# Reading the interface between a minibinder and a DUF2750 domain-containing protein

The surface that the binder covers on its target, a DUF2750 domain-containing protein, is part helix and part loop. The helices present a cluster of positively charged arginines. Beside them lie a stretch near the N-terminus and a long loop carrying proline, glycines, another arginine and a tryptophan. The binder is a helical miniprotein of 92 residues. Nothing here was measured: every structure and every effect on binding comes from a computational prediction.

Target sequence: MSQSGAEAAAFFRDVSQNSAVWLVRDDDGSPTHLSADGTRSLPFWSTSSRAQRAAKIWGHGLRIDSMALDTWCDHVLPDAARDGLVIGINWSGPRLVGWSFTPDEVVNRLAAARTVT

Starting binder sequence: SYVLEVLREELEYIVATARSEEELREGLRYVLIYFIEYVREVMERQGASKELREILSDLEEVLKMAEKADNEELEDIANYLRRQIVEVARLA

Computed backbone of the complex, before any changes:
Amino acid sequence: MSQSGAEAAAFFRDVSQNSAVWLVRDDDGSPTHLSADGTRSLPFWSTSSRAQRAAKIWGHGLRIDSMALDTWCDHVLPDAARDGLVIGINWSGPRLVGWSFTPDEVVNRLAAARTVT
Amino acid sequence: SYVLEVLREELEYIVATARSEEELREGLRYVLIYFIEYVREVMERQGASKELREILSDLEEVLKMAEKADNEELEDIANYLRRQIVEVARLA
Repeated sequence: MSQSGAEAAAFFRDVSQNSAVWLVRDDDGSPTHLSADGTRSLPFWSTSSRAQRAAKIWGHGLRIDSMALDTWCDHVLPDAARDGLVIGINWSGPRLVGWSFTPDEVVNRLAAARTVT
Repeated sequence: SYVLEVLREELEYIVATARSEEELREGLRYVLIYFIEYVREVMERQGASKELREILSDLEEVLKMAEKADNEELEDIANYLRRQIVEVARLA
């Protein structure tokens, strides 16, 4: 079994425990990443400290913000699905890259995480 | 590659067995140092593609970050290393 899922596990564990999702933004919105295959990722973080590290790496006057998990699930995930976006989770490292999941995959993993505690 | 398989195994061993933040940091730093040396070897052997140069530069930056990283950041560094081992395996 791939160890690549350990990063995803931390995200879903944290957001389920804290009932909050963190993001990085400015007045115009959040940065996205366009991959070579044309897929655009919208990233989120499971803790304020992770988001703050990301904002620092990106620079450009970006700040952190948060929303309730239920608000994220009810509005952000459906909007991303409509716009063809995938969800980046806990991106880190000097280039701020990591795993991305479709909104449907995120819903499934959240459901699984909520039954584990 | 044999070296990358060893690095991956050592990474998972450290993550599974570290008993403290300092033990995790020391173990991840060890993996980072050897991984950097391997990437340098690959670049010498087959040329320094843009992708390999970026990975090396990033690994060196992550090694600096690991020096003072707390458990949360060390967790993120371990996940980053998992991804980069796969990527270097593809490129090498």

In the starting model, the binder's third helix lies against Pro94 and Arg95 of the target's long loop. Its fourth helix runs from the target's Arg13, Arg50 and Arg53 toward Glu7, Val97 and Gly98. Each variant makes one replacement in the running best and is compared with it.

## Target Pro94 and Arg53

With E61I, in the binder's third helix, predicted affinity falls sharply. Binder Glu61 rests against target Pro94, whereas the isoleucine variant cannot be placed on the target with confidence. A hydrophobic side chain might seem a natural partner for a proline ring, but glutamate may serve better by offering its methylene groups to the ring while keeping its charged tip in water.

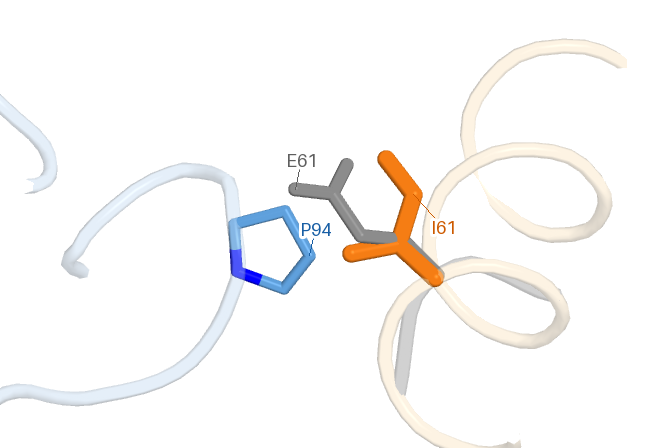
E61I is shown near target Pro94, with the variant laid onto the earlier design's pose, the old side chain in gray, the new one in orange and target residues in blue. The close-ups each come from a single predicted structure, whose polar contacts are dashed; the text counts only contacts that most of the models share.

V62I, at the next position, gives a much poorer predicted binder. Binder Val62 also touches target Pro94, and after the replacement the model finds no reliable arrangement for the complex. Isoleucine is only one methylene group larger, so space here may be tight, though there is no dependable structure to confirm a clash.

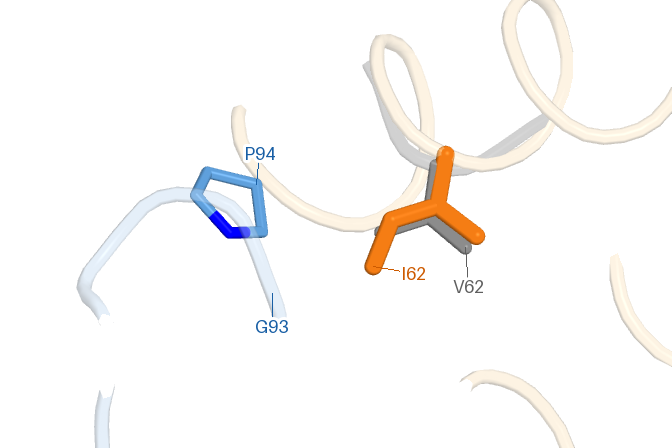
V62I is overlaid on the earlier pose beside target Gly93 and Pro94.

In the fourth helix, E73N is predicted to diminish binding greatly. Binder Glu73 lies against target Arg53 without forming a salt bridge, and with asparagine the binder's position becomes uncertain. The negative charge may help at a distance, or asparagine, a poorer helix former, may unsettle the helix. The starting design remains the running best.

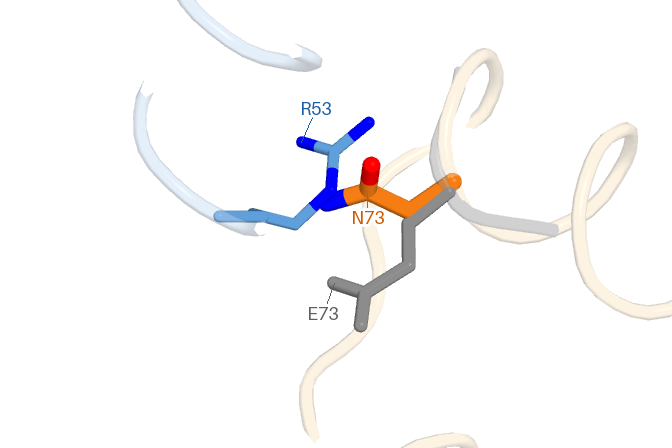
E73N is overlaid on the earlier pose next to target Arg53.

## The target's N-terminal stretch

R82Y, farther along the fourth helix, makes predicted affinity rise steeply. Binder Arg82 touches target Gln3, while the tyrosine lies against target Glu7 instead. Its neighbours adjust too: binder Asn79 gains a hydrogen bond to target Trp99, binder Arg83 reaches that same tryptophan, and binder Tyr80 trades target Pro94 for Val97. In exchange, Arg83 gives up its salt bridge with Glu7, and binder Glu72 keeps only its hydrogen bond to target Thr47, losing the packing there.

The benefit may therefore come as much from a better seating of the helix near Trp99 as from the new ring itself. R82Y is carried forward.

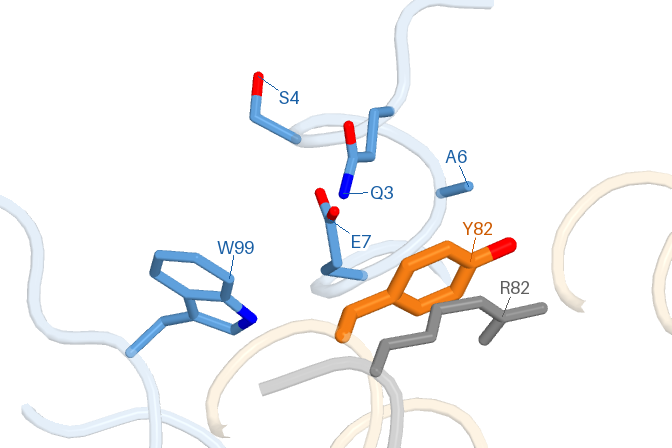
R82Y is shown with target Gln3, Ser4, Ala6, Glu7 and Trp99.

## Target Arg95

The modelled interaction gets far weaker with E54S, in the third helix. Binder Glu54 lies along target Arg95, and the serine variant has no trustworthy placement. Serine is probably too short to cover the arginine's side chain, and it removes a negative charge from beside a positive one.

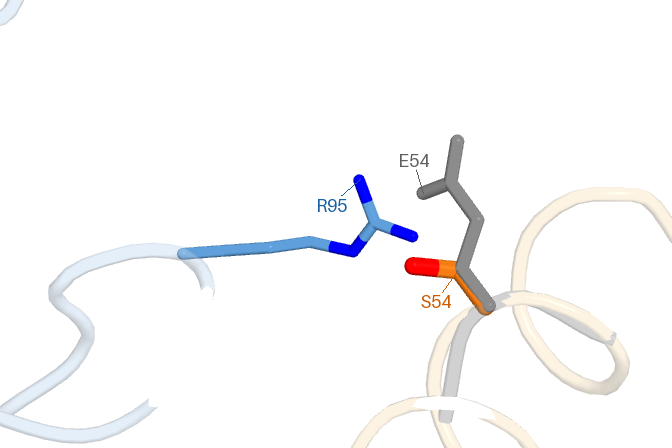
E54S is overlaid on the earlier pose near target Arg95.

One helical turn away, D58R leaves predicted affinity much lower. Binder Asp58 touches target Pro94 and Arg95 and forms a salt bridge with the latter. With arginine, the model cannot settle on a complex. The likely cause is that an attractive pair becomes a repulsive one, with extra bulk added against the loop. Neither third-helix replacement is kept.

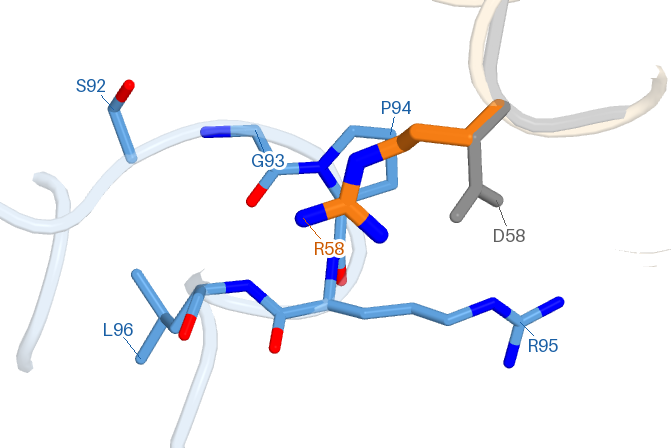
D58R is overlaid on the earlier pose against the target loop from Ser92 to Leu96.

## The surface around target Trp99

R83Y, in the fourth helix, is predicted to boost binding greatly. In the running best, binder Arg83 hydrogen-bonds to the backbone of target Gly98 and touches Gly98 and Trp99. Tyrosine loses the hydrogen bond but spreads across target Val97, Gly98 and Trp99, and binder Val86 now meets Trp99 as well. Glycine has no side chain to shield its backbone, so a flat ring can plausibly lie close against it, next to the tryptophan. R83Y joins R82Y in the running best.

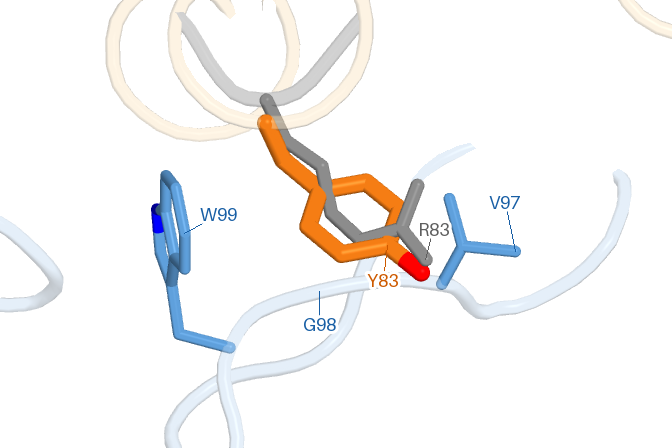
R83Y is shown with target Val97, Gly98 and Trp99.

Predicted affinity is essentially unchanged by V86A. Binder Val86 sits against target Trp99, which the smaller alanine only grazes, and the hydrogen bond from binder Asn79 to Trp99 also disappears. These losses seem to cost little, a reminder that a contact visible in a model need not contribute much. The running best keeps Val86.

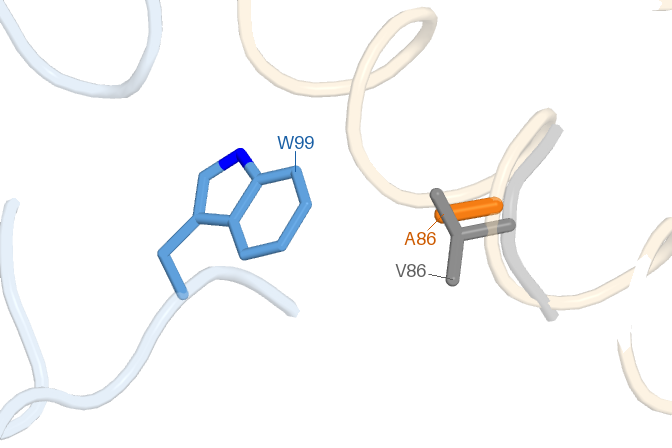
V86A is shown beside target Trp99.

Y83H gives about as good a predicted binder as the running best. Histidine loses the tyrosine's contact with target Val97 but still covers Gly98 and Trp99, and it hydrogen-bonds to the Gly98 backbone. A backbone hydrogen bond also appears between binder Asp76 and target Ser92. A smaller aromatic ring with added polar contacts can apparently stand in for the larger one. With no clear gain, Tyr83 stays.

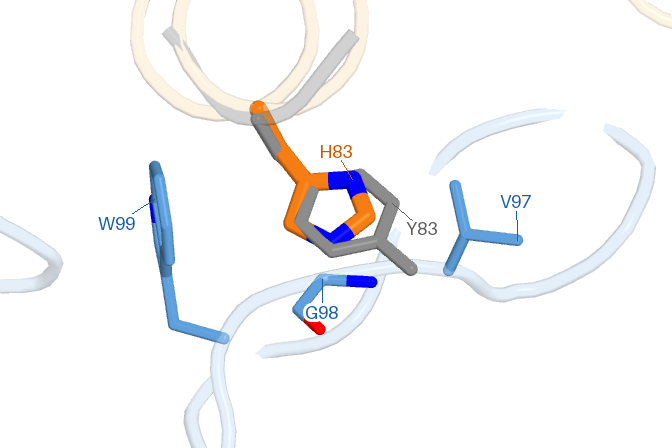
Y83H is shown against target Val97, Gly98 and Trp99.

With N79D, also in the fourth helix, predicted affinity is higher. Binder Asn79 hydrogen-bonds to target Trp99 and to the backbone of target Ala8, and aspartate does the same, so the contacts alone do not explain the gain. One possibility is that a charged carboxylate accepts these hydrogen bonds more strongly than a neutral amide of nearly the same shape. N79D is carried forward alongside R82Y and R83Y.

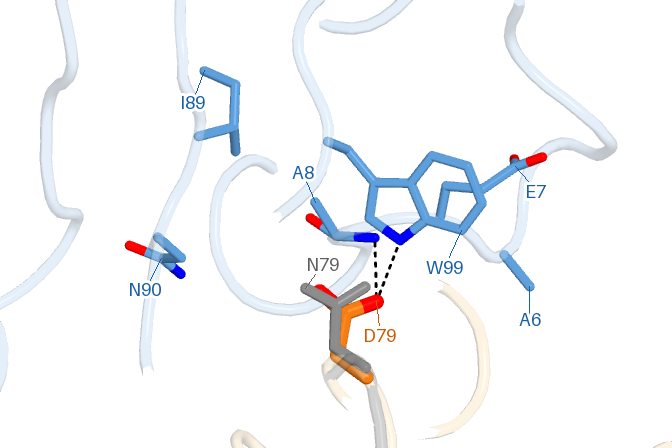
N79D is shown among target Ala6, Glu7, Ala8, Ile89, Asn90 and Trp99.

## The arginine cluster and the loop at target Gly98

E72K, near the beginning of the fourth helix, makes the modelled interaction much weaker. Binder Glu72 hydrogen-bonds to target Thr47 and Ser49, lies against Arg50, and forms salt bridges with Arg50 and Arg53. The lysine variant yields no convincing complex. Lysine's charged amino group cannot accept hydrogen bonds, and the arginines probably repel it.

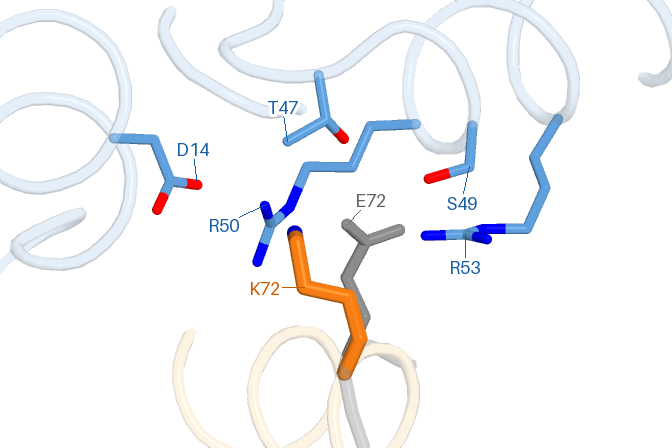
E72K is overlaid on the earlier pose near target Thr47, Ser49, Arg50 and Arg53.

Predicted affinity falls a long way with Y83E. Where binder Tyr83 covers target Val97, Gly98 and Trp99, glutamate leaves the binding arrangement unresolved. It lacks a ring, and pressing a carboxylate against this largely nonpolar patch would presumably strip away its water with little in return.

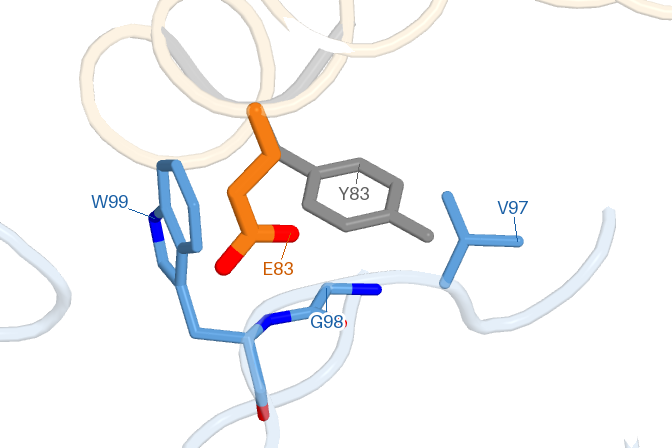
Y83E is overlaid on the earlier pose with target Val97, Gly98 and Trp99.

The E72L variant is a far poorer predicted binder. Leucine still rests against target Arg50, but the glutamate's hydrogen bonds to target Thr47 and Ser49 are gone, as are its salt bridges with Arg50 and Arg53. Read together with E72K, this suggests that avoiding repulsion and filling the space are not enough, and that the carboxylate itself matters.

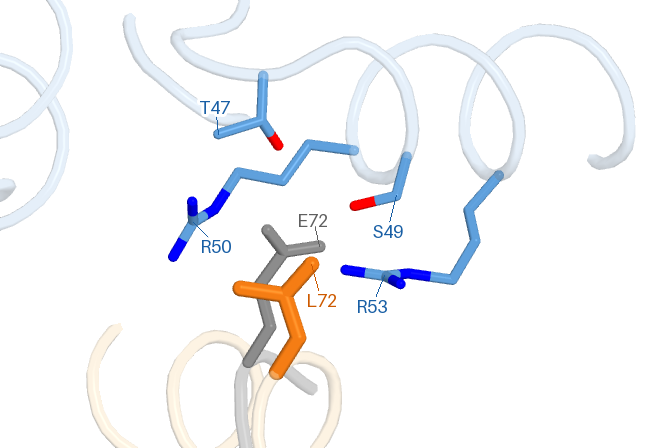
E72L is shown with target Thr47, Ser49, Arg50 and Arg53.

Y83S is predicted to diminish binding severely. Serine still touches target Gly98 and Trp99 but no longer reaches Val97, and a new contact between binder Tyr82 and Trp99 does not compensate. Losing Val97 is unlikely to be the whole reason, since histidine loses it too at no apparent cost. Across arginine, tyrosine, histidine, glutamate and serine, the simplest reading is that binder position 83 benefits from a flat aromatic face.

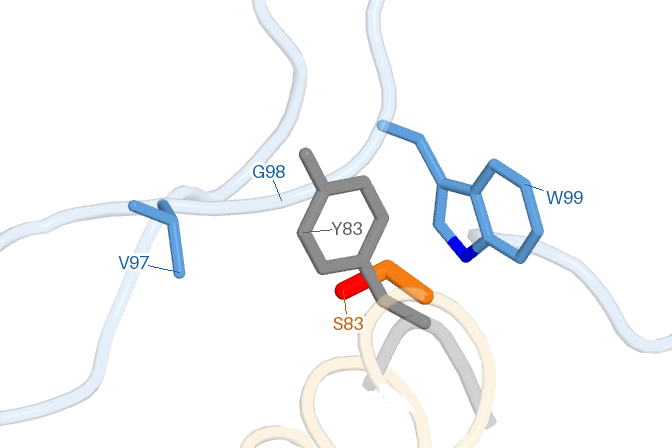
Y83S is shown next to target Val97, Gly98 and Trp99.

After E75R, in the fourth helix, predicted affinity is far lower. Binder Glu75 forms salt bridges with target Arg13 and Arg50, whereas the arginine makes no lasting contact with the target, probably because like charges push it away. Binder Tyr80 picks up a contact with target Ser92, which does not offset the loss.

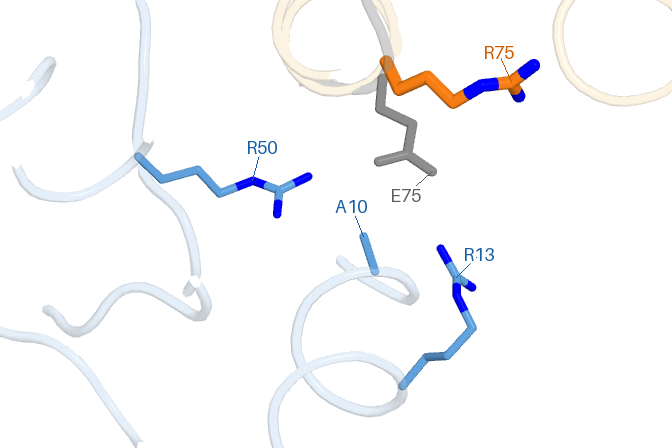
E75R is shown near target Ala10, Arg13 and Arg50.

At the neighbouring position, D76R greatly weakens the modelled interaction. Binder Asp76 sits against target Arg50 and pairs its charge with Arg50 and Arg53. With arginine in its place, the model no longer positions the binder reliably. As at binder positions 72 and 75, a positive side chain seems ill suited to facing the arginine cluster. None of the replacements since N79D is kept.

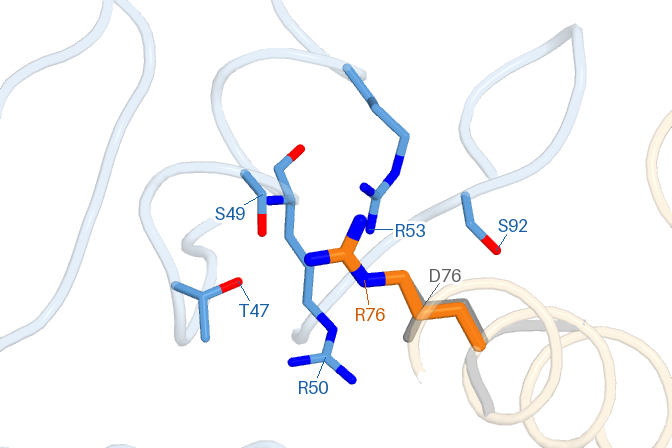
D76R is overlaid on the earlier pose among target Thr47, Ser49, Arg50, Arg53 and Ser92.

## The interface as a whole

The best design overall combines N79D, R82Y and R83Y, all in the fourth helix. Its predicted affinity is much higher than that of the starting design, and its interface is modelled with confidence.

Final binder sequence: SYVLEVLREELEYIVATARSEEELREGLRYVLIYFIEYVREVMERQGASKELREILSDLEEVLKMAEKADNEELEDIADYLYYQIVEVARLA

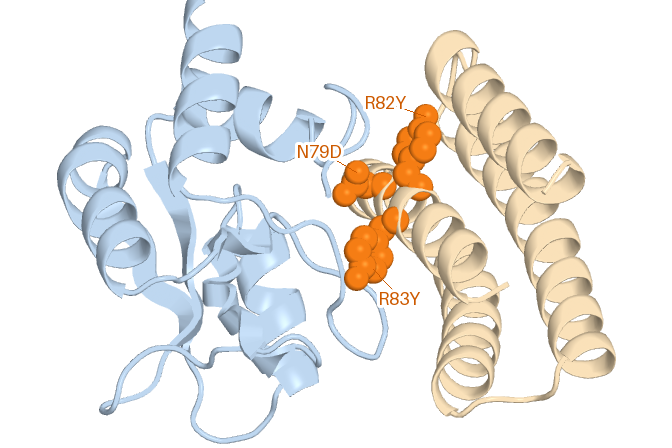
The whole final complex is shown with the target in pale blue, the binder in pale orange and the side chains changed by N79D, R82Y and R83Y as orange spheres.

Opposite the target's arginines, the predictions favor acidic side chains. Binder Glu72, Glu75 and Asp76 pair with the cluster of target Arg13, Arg50 and Arg53, with binder Glu73 alongside. On the third helix, Glu54 and Asp58 meet target Arg95, while binder Glu61 and Val62 fit against target Pro94.

Toward the target's Trp99 and N-terminal stretch, the predictions favor rings and a short hydrogen-bond acceptor. Binder position 83 does best with tyrosine or histidine over target Gly98 and Trp99, position 82 with tyrosine rather than arginine beside target Glu7, and position 79 with aspartate rather than asparagine. Binder position 86 accepts either valine or alanine.

The predictions argue against a positive charge at binder positions 58, 72, 75 and 76, and against the neutral replacements tried for the glutamates at 54, 61, 72 and 73. They also disfavor enlarging binder Val62 to isoleucine, or exchanging the ring at position 83 for serine or glutamate.